The target was a DUF3846 domain-containing protein with the sequence: MKILIKHPETKPEELEILKLDLQNLSALLECWDIEVIKRPPFDELDIIILADGDGKLRDKQYNFEMWHGGIDKTVLVGTVLFVGINKQDQWIGLSNEQINFVKESFK

The starting minibinder had the sequence: MTFEEALAEILRRFEDFKEELRAQGGLTDGEILEAGKRFLEARFKELGVPEEDHREIRQIIFKEIIQFVKENQ

This is the structural model for those sequences.
């Protein structure tokens, strides 16, 4: 299945993986405490973001931010993952449409 | 309650939590992660764990959750 990985100062990259398990995700994110972020605009297309839940306290490098209106924003640090979600709140691979949306968001 | 006493109590209750997850079965890794977050939040409130201790306890318990998932693959 395909997901997207985004490092600081890079564009999102496609990553082919066998399955979405916590051991592999923890290794990719370099953390134990994985934060699940469901915020616009990505959650409107069934895309969630996985990130280091302790990254700011560990002084990880700024990656990007999402603005939700006025002063409402989410700041992401360190490596993040973009993953699909189904109606049962299960983590799944991204469709080509979802991949294109994320890549266009960081063009 | 000291950090060590809080951690020891949370680890004791974590053994029961793992047994509940085993008995339920069929949980995805994402569902186990969310259950672990709820477990910790409840224990922090119940035991009155100071906020400054939450970070280190979370790191320890999530490391244990990843080990639990690996053992049950």
């Amino acid at each position: 299945m395909k997901i997207l990985i985004k490092h600081p100062e890079t564009k999102p990259e496609e990553l082919e993986i066998l399955k979405l398990d916590l051991q592999n995700l923890s290794a990719l994110l370099e953390c134990w405490d994985i934060e699940v972020i469901k915020r616009p605009p990505f959650d409107e297309l069934d895309i969630i973001i996985l990130a280091d839940g302790d990254g700011k306290l560990r002084d990880k490098q700024y990656n990007f931010e999402m603005w939700h209106g006025g002063i409402d924003k989410t700041v992401l640090v360190g490596t993040v993952l973009f993953v699909g979600i189904n109606k049962q709140d299960q983590w799944i691979g991204l469709s080509n449409e979802q991949i294109n949306f994320v890549k266009e968001s960081f063009k | 309650m000291t950090f060590e006493e809080a951690l020891a109590e949370i680890l004791r209750r974590f053994e029961d939590f793992k047994e509940e997850l085993r008995a339920q079965g069929g949980l995805t890794d994402g569902e186990i992660l969310e259950a672990g977050k709820r477990f910790l939040e409840a224990r922090f409130k119940e035991l009155g764990v100071p906020e400054e201790d939450h970070r280190e306890i979370r790191q320890i318990i999530f490391k244990e959750i990843i080990q639990f998932v690996k053992e049950n693959q």

All structures and binding outcomes described here were predicted by computation, and none was measured in an experiment.

The first trial changed E to R at position 34 of the binder, and predicted affinity fell. The glutamate, in helix 2, had only grazed target V36, and with arginine the binder could no longer be placed on the target with confidence. So slight a contact did not explain the loss. The starting design remained the parent sequence, on which further substitutions were made.

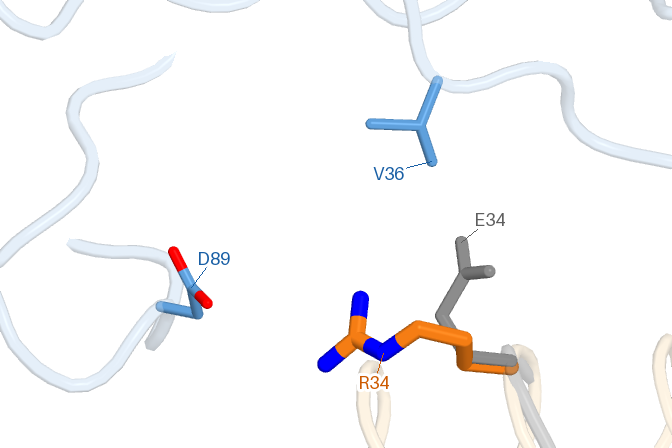
E to R at position 34 is shown near target V36 and D89, with the variant laid onto the parent pose, the old side chain gray, the new one orange and target residues blue. Dashes in these pictures mark polar contacts in a single prediction; the text counts only contacts that most of the models share.

Substituting K to R at position 63 weakened the modelled interaction. The lysine, in helix 3, had rested against target W32, whereas the variant had no reliable binding pose. Both side chains are positive, so charge alone could not account for the difference.

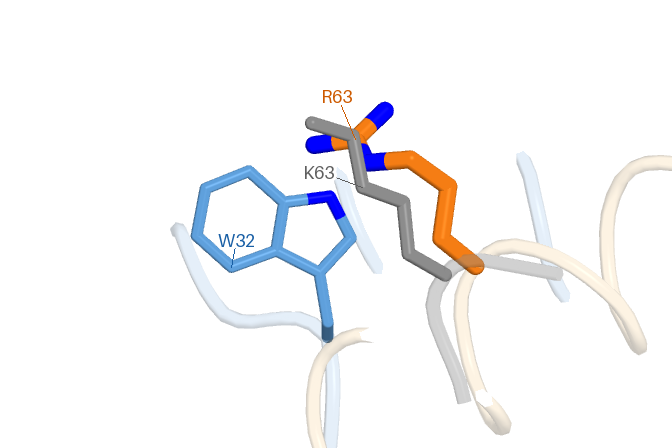
K to R at position 63 is shown beside target W32.

With R to G at position 55, the design ranked lower. This helix 3 arginine had packed against target D54 and L57 and formed a salt bridge with D54, despite the nearby positive charge of target R58. The variant's placement was uncertain, plausibly because glycine offers neither packing surface nor charge and also tends to loosen a helix.

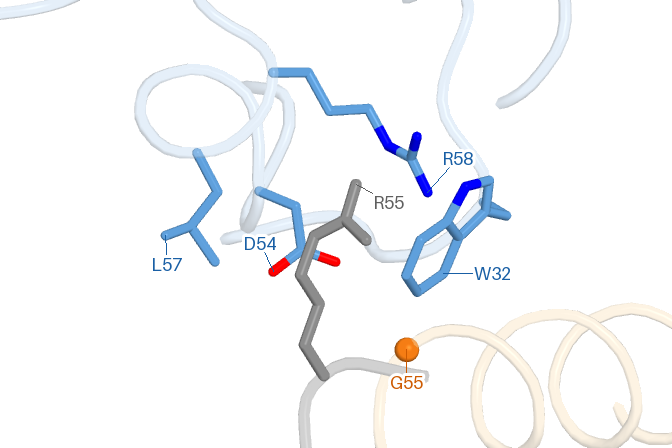
R to G at position 55 is shown with target W32, D54, L57 and R58.

Predicted affinity decreased after Q to I at position 73. The glutamine, at the binder's C-terminal end, had made only marginal contact with target K19. No dependable pose emerged for the isoleucine variant, and the contacts gave no clear reason why.

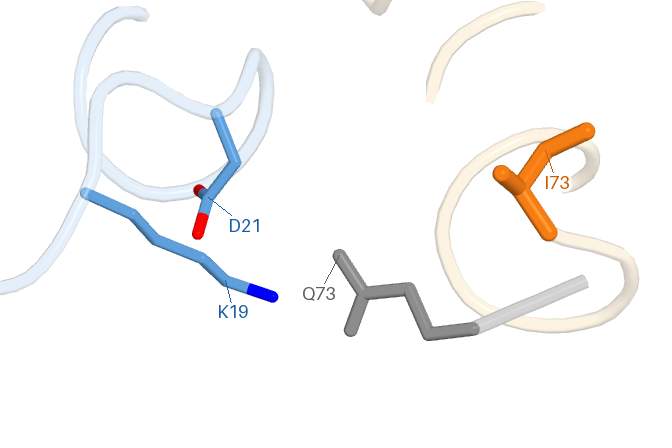
Q to I at position 73 is shown near target K19 and D21, with the variant laid onto the parent pose.

The next trial paired E to R at position 34 with K to A at position 70, and the binder was predicted to bind more weakly. In the parent sequence, E34 had brushed target V36, while K70 in helix 3 lay against target Q23. The variant could not be positioned reliably. Since R34 alone had already had that effect, the alanine's contribution could not be judged.

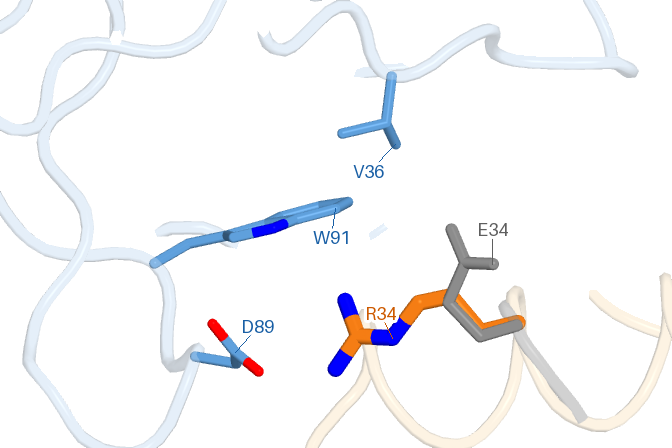
E to R at position 34 is shown with target V36, D89 and W91, with the variant laid onto the parent pose.

A substitution of R to K at position 55 lowered predicted affinity. Lysine retained the charge that had paired with target D54, yet the modelled complex became uncertain. This suggested that the site needed more than a positive charge, perhaps arginine's longer reach or its flat guanidinium group, which can both pack and donate hydrogen bonds.

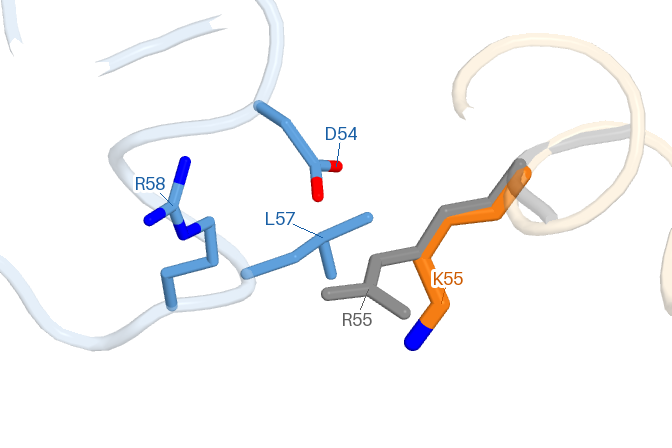
R to K at position 55 is overlaid on the parent pose with target D54, L57 and R58.

The modelled interaction also got weaker with R to Q at position 55. Glutamine, shorter and neutral, cannot form a salt bridge with target D54, and no trustworthy pose was found. Together, the glycine, lysine and glutamine variants implied that arginine's combination of length, shape and charge suited the surface around target D54 and L57.

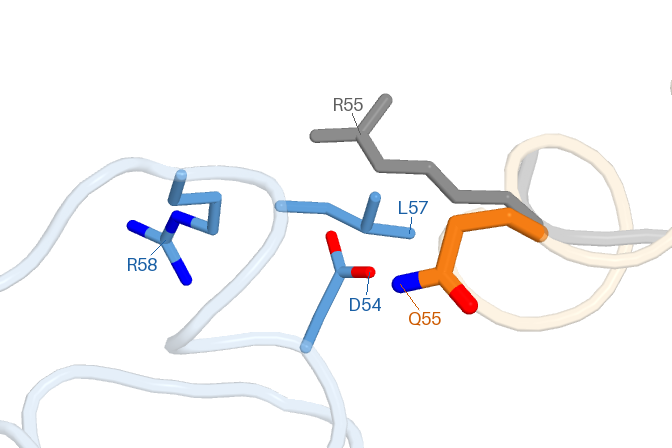
R to Q at position 55 is overlaid on the parent pose with target D54, L57 and R58.

Combining F to A at position 62 with K to F at position 63 gave a design that ranked lower. Both original helix 3 residues had packed against target W32, and binder F62 also met target D33. The variant had no well-defined placement. An aromatic ring one position along apparently could not replace the original arrangement, although the effects of the two substitutions were not separated.

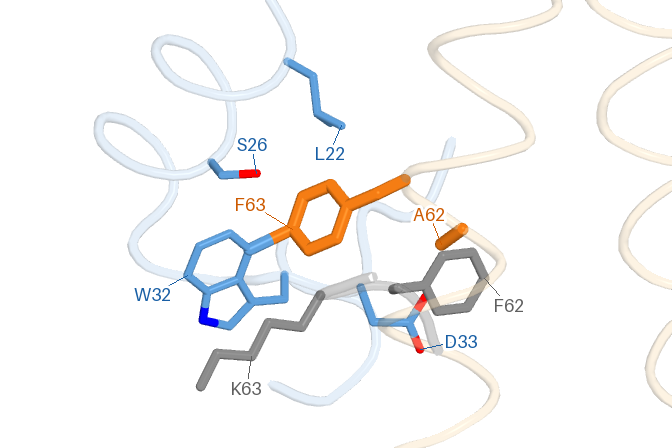
F to A at position 62 and K to F at position 63 are shown with target L22, S26, W32 and D33.

With K to Q at position 70, predicted affinity rose. Glutamine touched target Q23 more lightly than lysine had, but contacts appeared elsewhere along helix 3: binder R58 formed a salt bridge with target D54, binder Q59 met target W32, and binder I66 reached target L22. Binder D29 ceased to pack against target D21. The gain may have come from a better seating of the helix as a whole. This variant became the parent sequence.

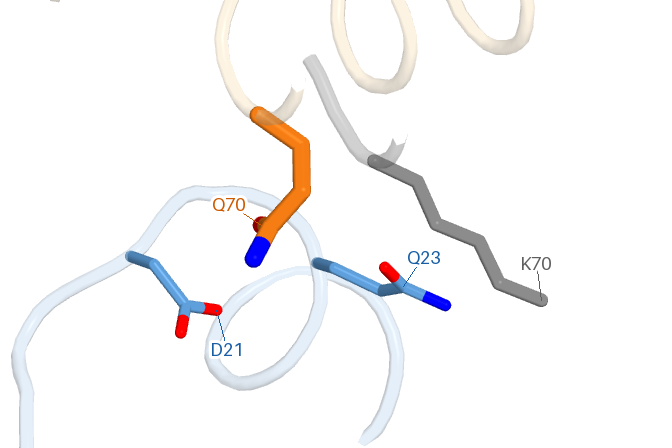
K to Q at position 70 is shown with target D21 and Q23.

Changing E to Q at position 31 made the modelled interaction weaker. The helix 2 glutamate had sat close to the like charge of target D89, whereas glutamine only skimmed target Q88 and Q90. The contacts just gained by binder R58, Q59 and I66 disappeared, while binder D29, R55 and Q70 gained packing against target D21, L57 and Q23, respectively. Any relief of charge repulsion seemed insufficient to offset this rearrangement.

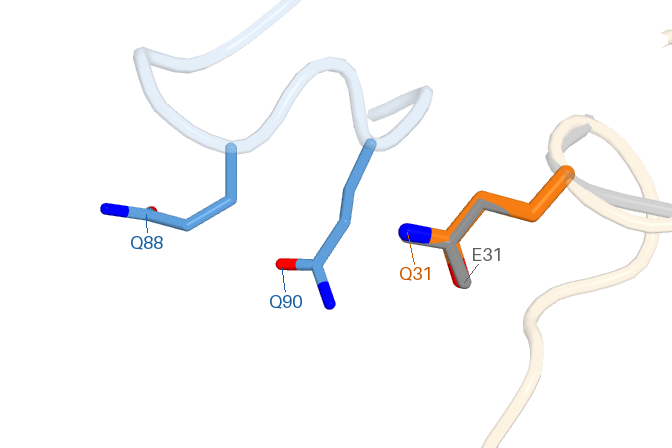
E to Q at position 31 is shown with target Q88 and Q90, with the parent binder laid onto the new pose.

After E to R at position 56, predicted affinity fell sharply. This helix 3 glutamate had made no persistent contact with the target, yet the variant lacked a credible pose. Reversing the charge might have disturbed the binder itself, but the interface contacts offered no explanation.

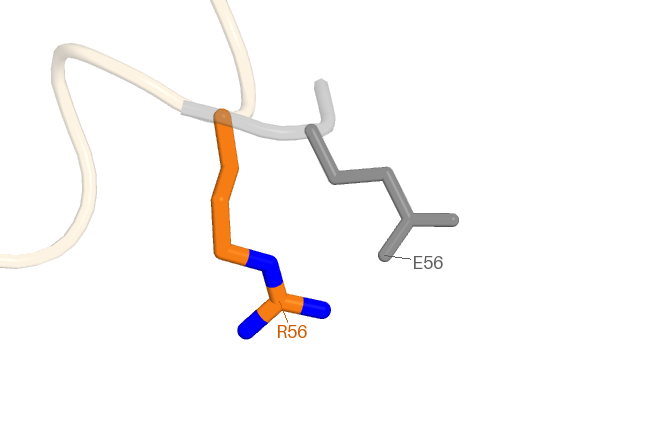
E to R at position 56 is shown with no target residue close enough to be drawn.

G to L at position 30 was then combined with E to Q at position 31, and the binder was predicted to bind much more tightly. Where glycine in helix 2 had scarcely reached target W91, leucine packed against target V36, D89 and W91. Binder Q31 now lay against target D89 and hydrogen-bonded to it, replacing a like-charge pairing. Binder R55 and Q70 gained packing with target L57 and Q23, while binder Q59 and V69 lost theirs with target W32 and L22.

Because Q31 alone had ranked lower on the same parent, adding leucine made the difference, probably by covering a hydrophobic patch that glycine left open. Leucine was not tried alone, so whether it needed the glutamine remained unknown. Both substitutions were carried forward.

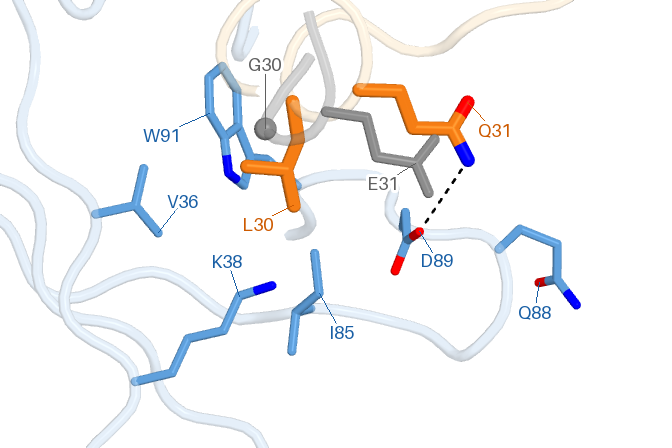
G to L at position 30 and E to Q at position 31 are shown with target V36, K38, I85, Q88, D89 and W91.

On this parent sequence, K to R at position 63 ranked far lower. Arginine lay against target W32 as lysine had, and no other contact changed, leaving the large drop unexplained.

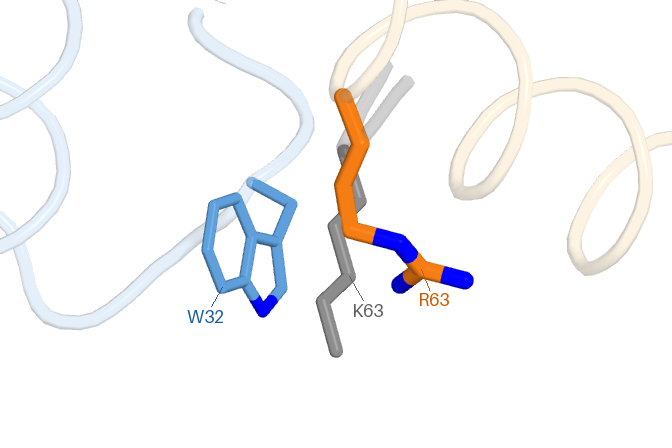
K to R at position 63 is shown next to target W32.

Predicted affinity increased with V to A at position 69. Both side chains, in helix 3, made only glancing contact with target L22, and the new packing arose elsewhere, between binder loop residue T28 and target Q90. Alanine suits a helix better than β-branched valine does, so the benefit may have been indirect. The substitution was kept in the parent sequence.

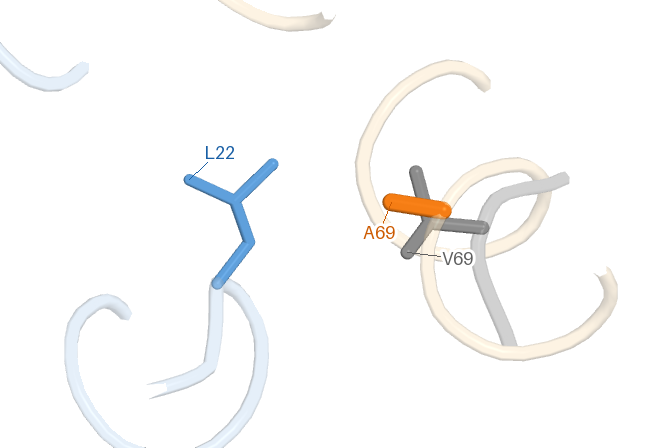
V to A at position 69 is shown with target L22.

Making E to R at position 34 together with Q to A at position 70 left predicted affinity about the same. In the current parent, E34 formed a salt bridge with target K38 and Q70 hydrogen-bonded to target Q23. Arginine paired with target D89 instead, while alanine hardly reached target Q23. Binder Q59 gained packing against target W32, and binder L33 lost it against target W91. Exchanging one salt bridge for another may have been roughly neutral here, although R34 had been unfavorable in the starting design. Neither substitution was retained.

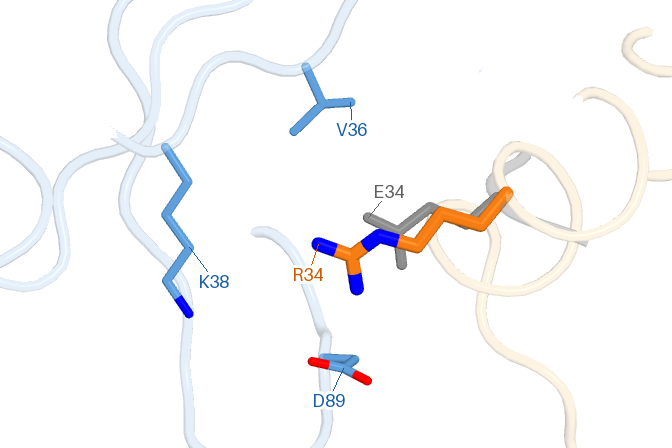
E to R at position 34 is shown with target V36, K38 and D89.

The pairing of K to R at position 63 with Q to K at position 67 ranked about level with the parent sequence and was not adopted. Position 63 kept its contact with target W32, which binder Q59 now also met. Neither residue at position 67, in helix 3, engaged the target consistently, so the added charge apparently found no partner there.

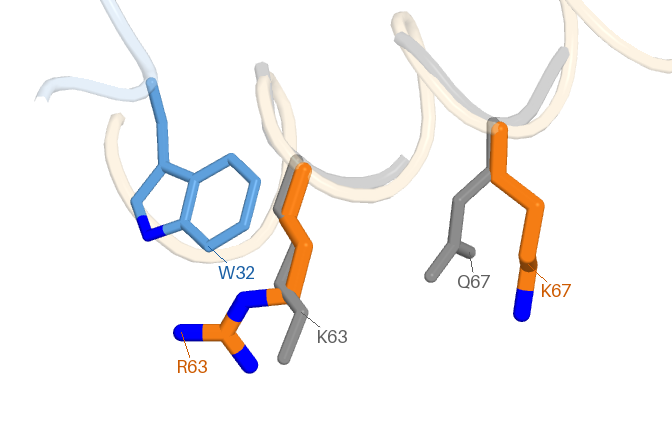
K to R at position 63 and Q to K at position 67 are shown with target W32.

Tried alone, Q to A at position 70 made little difference to the modelled interaction. The hydrogen bond to target Q23 gave way to a faint contact, suggesting that the bond contributed little. The earlier gain at this position may therefore have owed more to removing lysine than to adding glutamine. The parent sequence kept Q70.

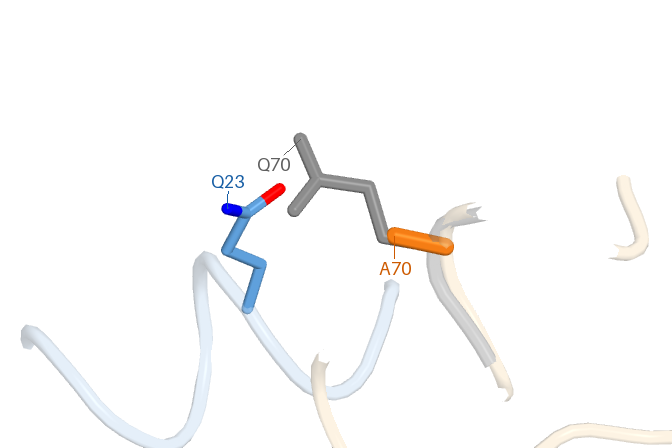
Q to A at position 70 is shown with target Q23.

Predicted affinity was essentially unchanged by Q to M at position 73. The terminal glutamine had just brushed target K19, and methionine found no lasting contact, consistent with a position at the fringe of the interface. The substitution was not carried forward.

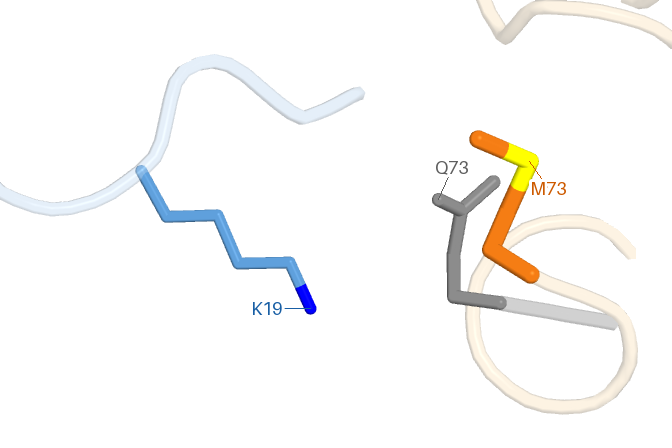
Q to M at position 73 is shown with target K19.

When K to R at position 63 was made alone on the parent containing A69, the ranking held about steady, and lysine was retained. Either side chain rested against target W32. The contacts did not reveal why a substitution that had been costly in earlier parents was tolerated in this one.

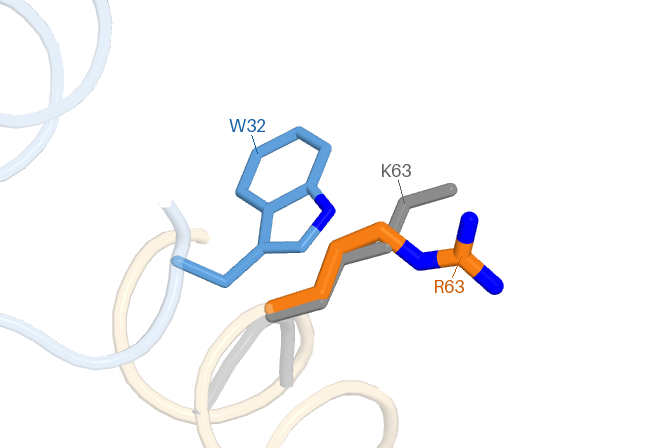
K to R at position 63 is shown alongside target W32.

The best design overall carried G to L at position 30, E to Q at position 31, V to A at position 69 and K to Q at position 70. It ranked far higher than the starting design, and its interface was predicted with confidence. Its sequence was: MTFEEALAEILRRFEDFKEELRAQGGLTDLQILEAGKRFLEARFKELGVPEEDHREIRQIIFKEIIQFAQENQ

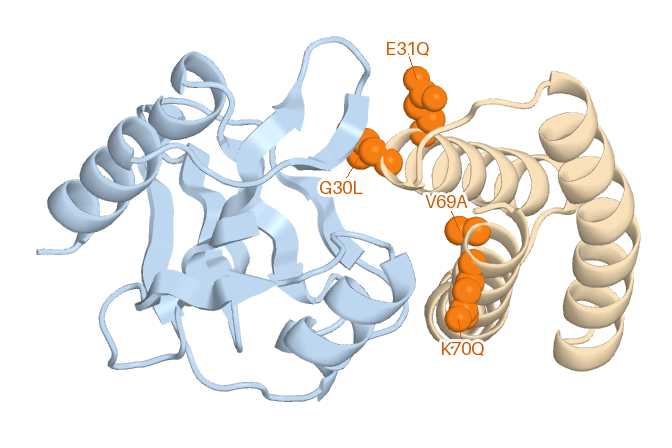
The whole final complex is shown with the target pale blue, the binder pale orange and the side chains that differ from the start as orange spheres.

The predictions favored a binder that presented hydrophobic side chains from helices 2 and 3, bordered by polar partners for the target's charged residues. On helix 2, the largest gain came with leucine at position 30, covering target V36 and W91, beside a neutral hydrogen-bonding glutamine at position 31 facing target D89. Binder L33 extended the hydrophobic surface over target L22, I34 and W91, while binder T28 and D29 hydrogen-bonded to the target backbone at D89 and L22. Binder E34 paired with target K38, and binder K37 and R58 with target D33. On helix 3, arginine at position 55 met target D54 and L57, and binder F62, K63 and I66 gathered around target W32. The roles of binder positions 28, 29, 33, 37, 58 and 66 rested on modelled contacts alone, since none was varied. Near the C-terminus, the predictions preferred alanine to valine at position 69 and glutamine to lysine at position 70, where alanine later served about as well.

The predictions disfavored replacing binder R55, even with lysine, shifting the aromatic ring from position 62 to 63, reversing the charge at position 56, and introducing Q31 without L30. Arginine at position 34 or 63 and a hydrophobic residue at position 73 were at best neutral, and in some parent sequences lowered predicted affinity.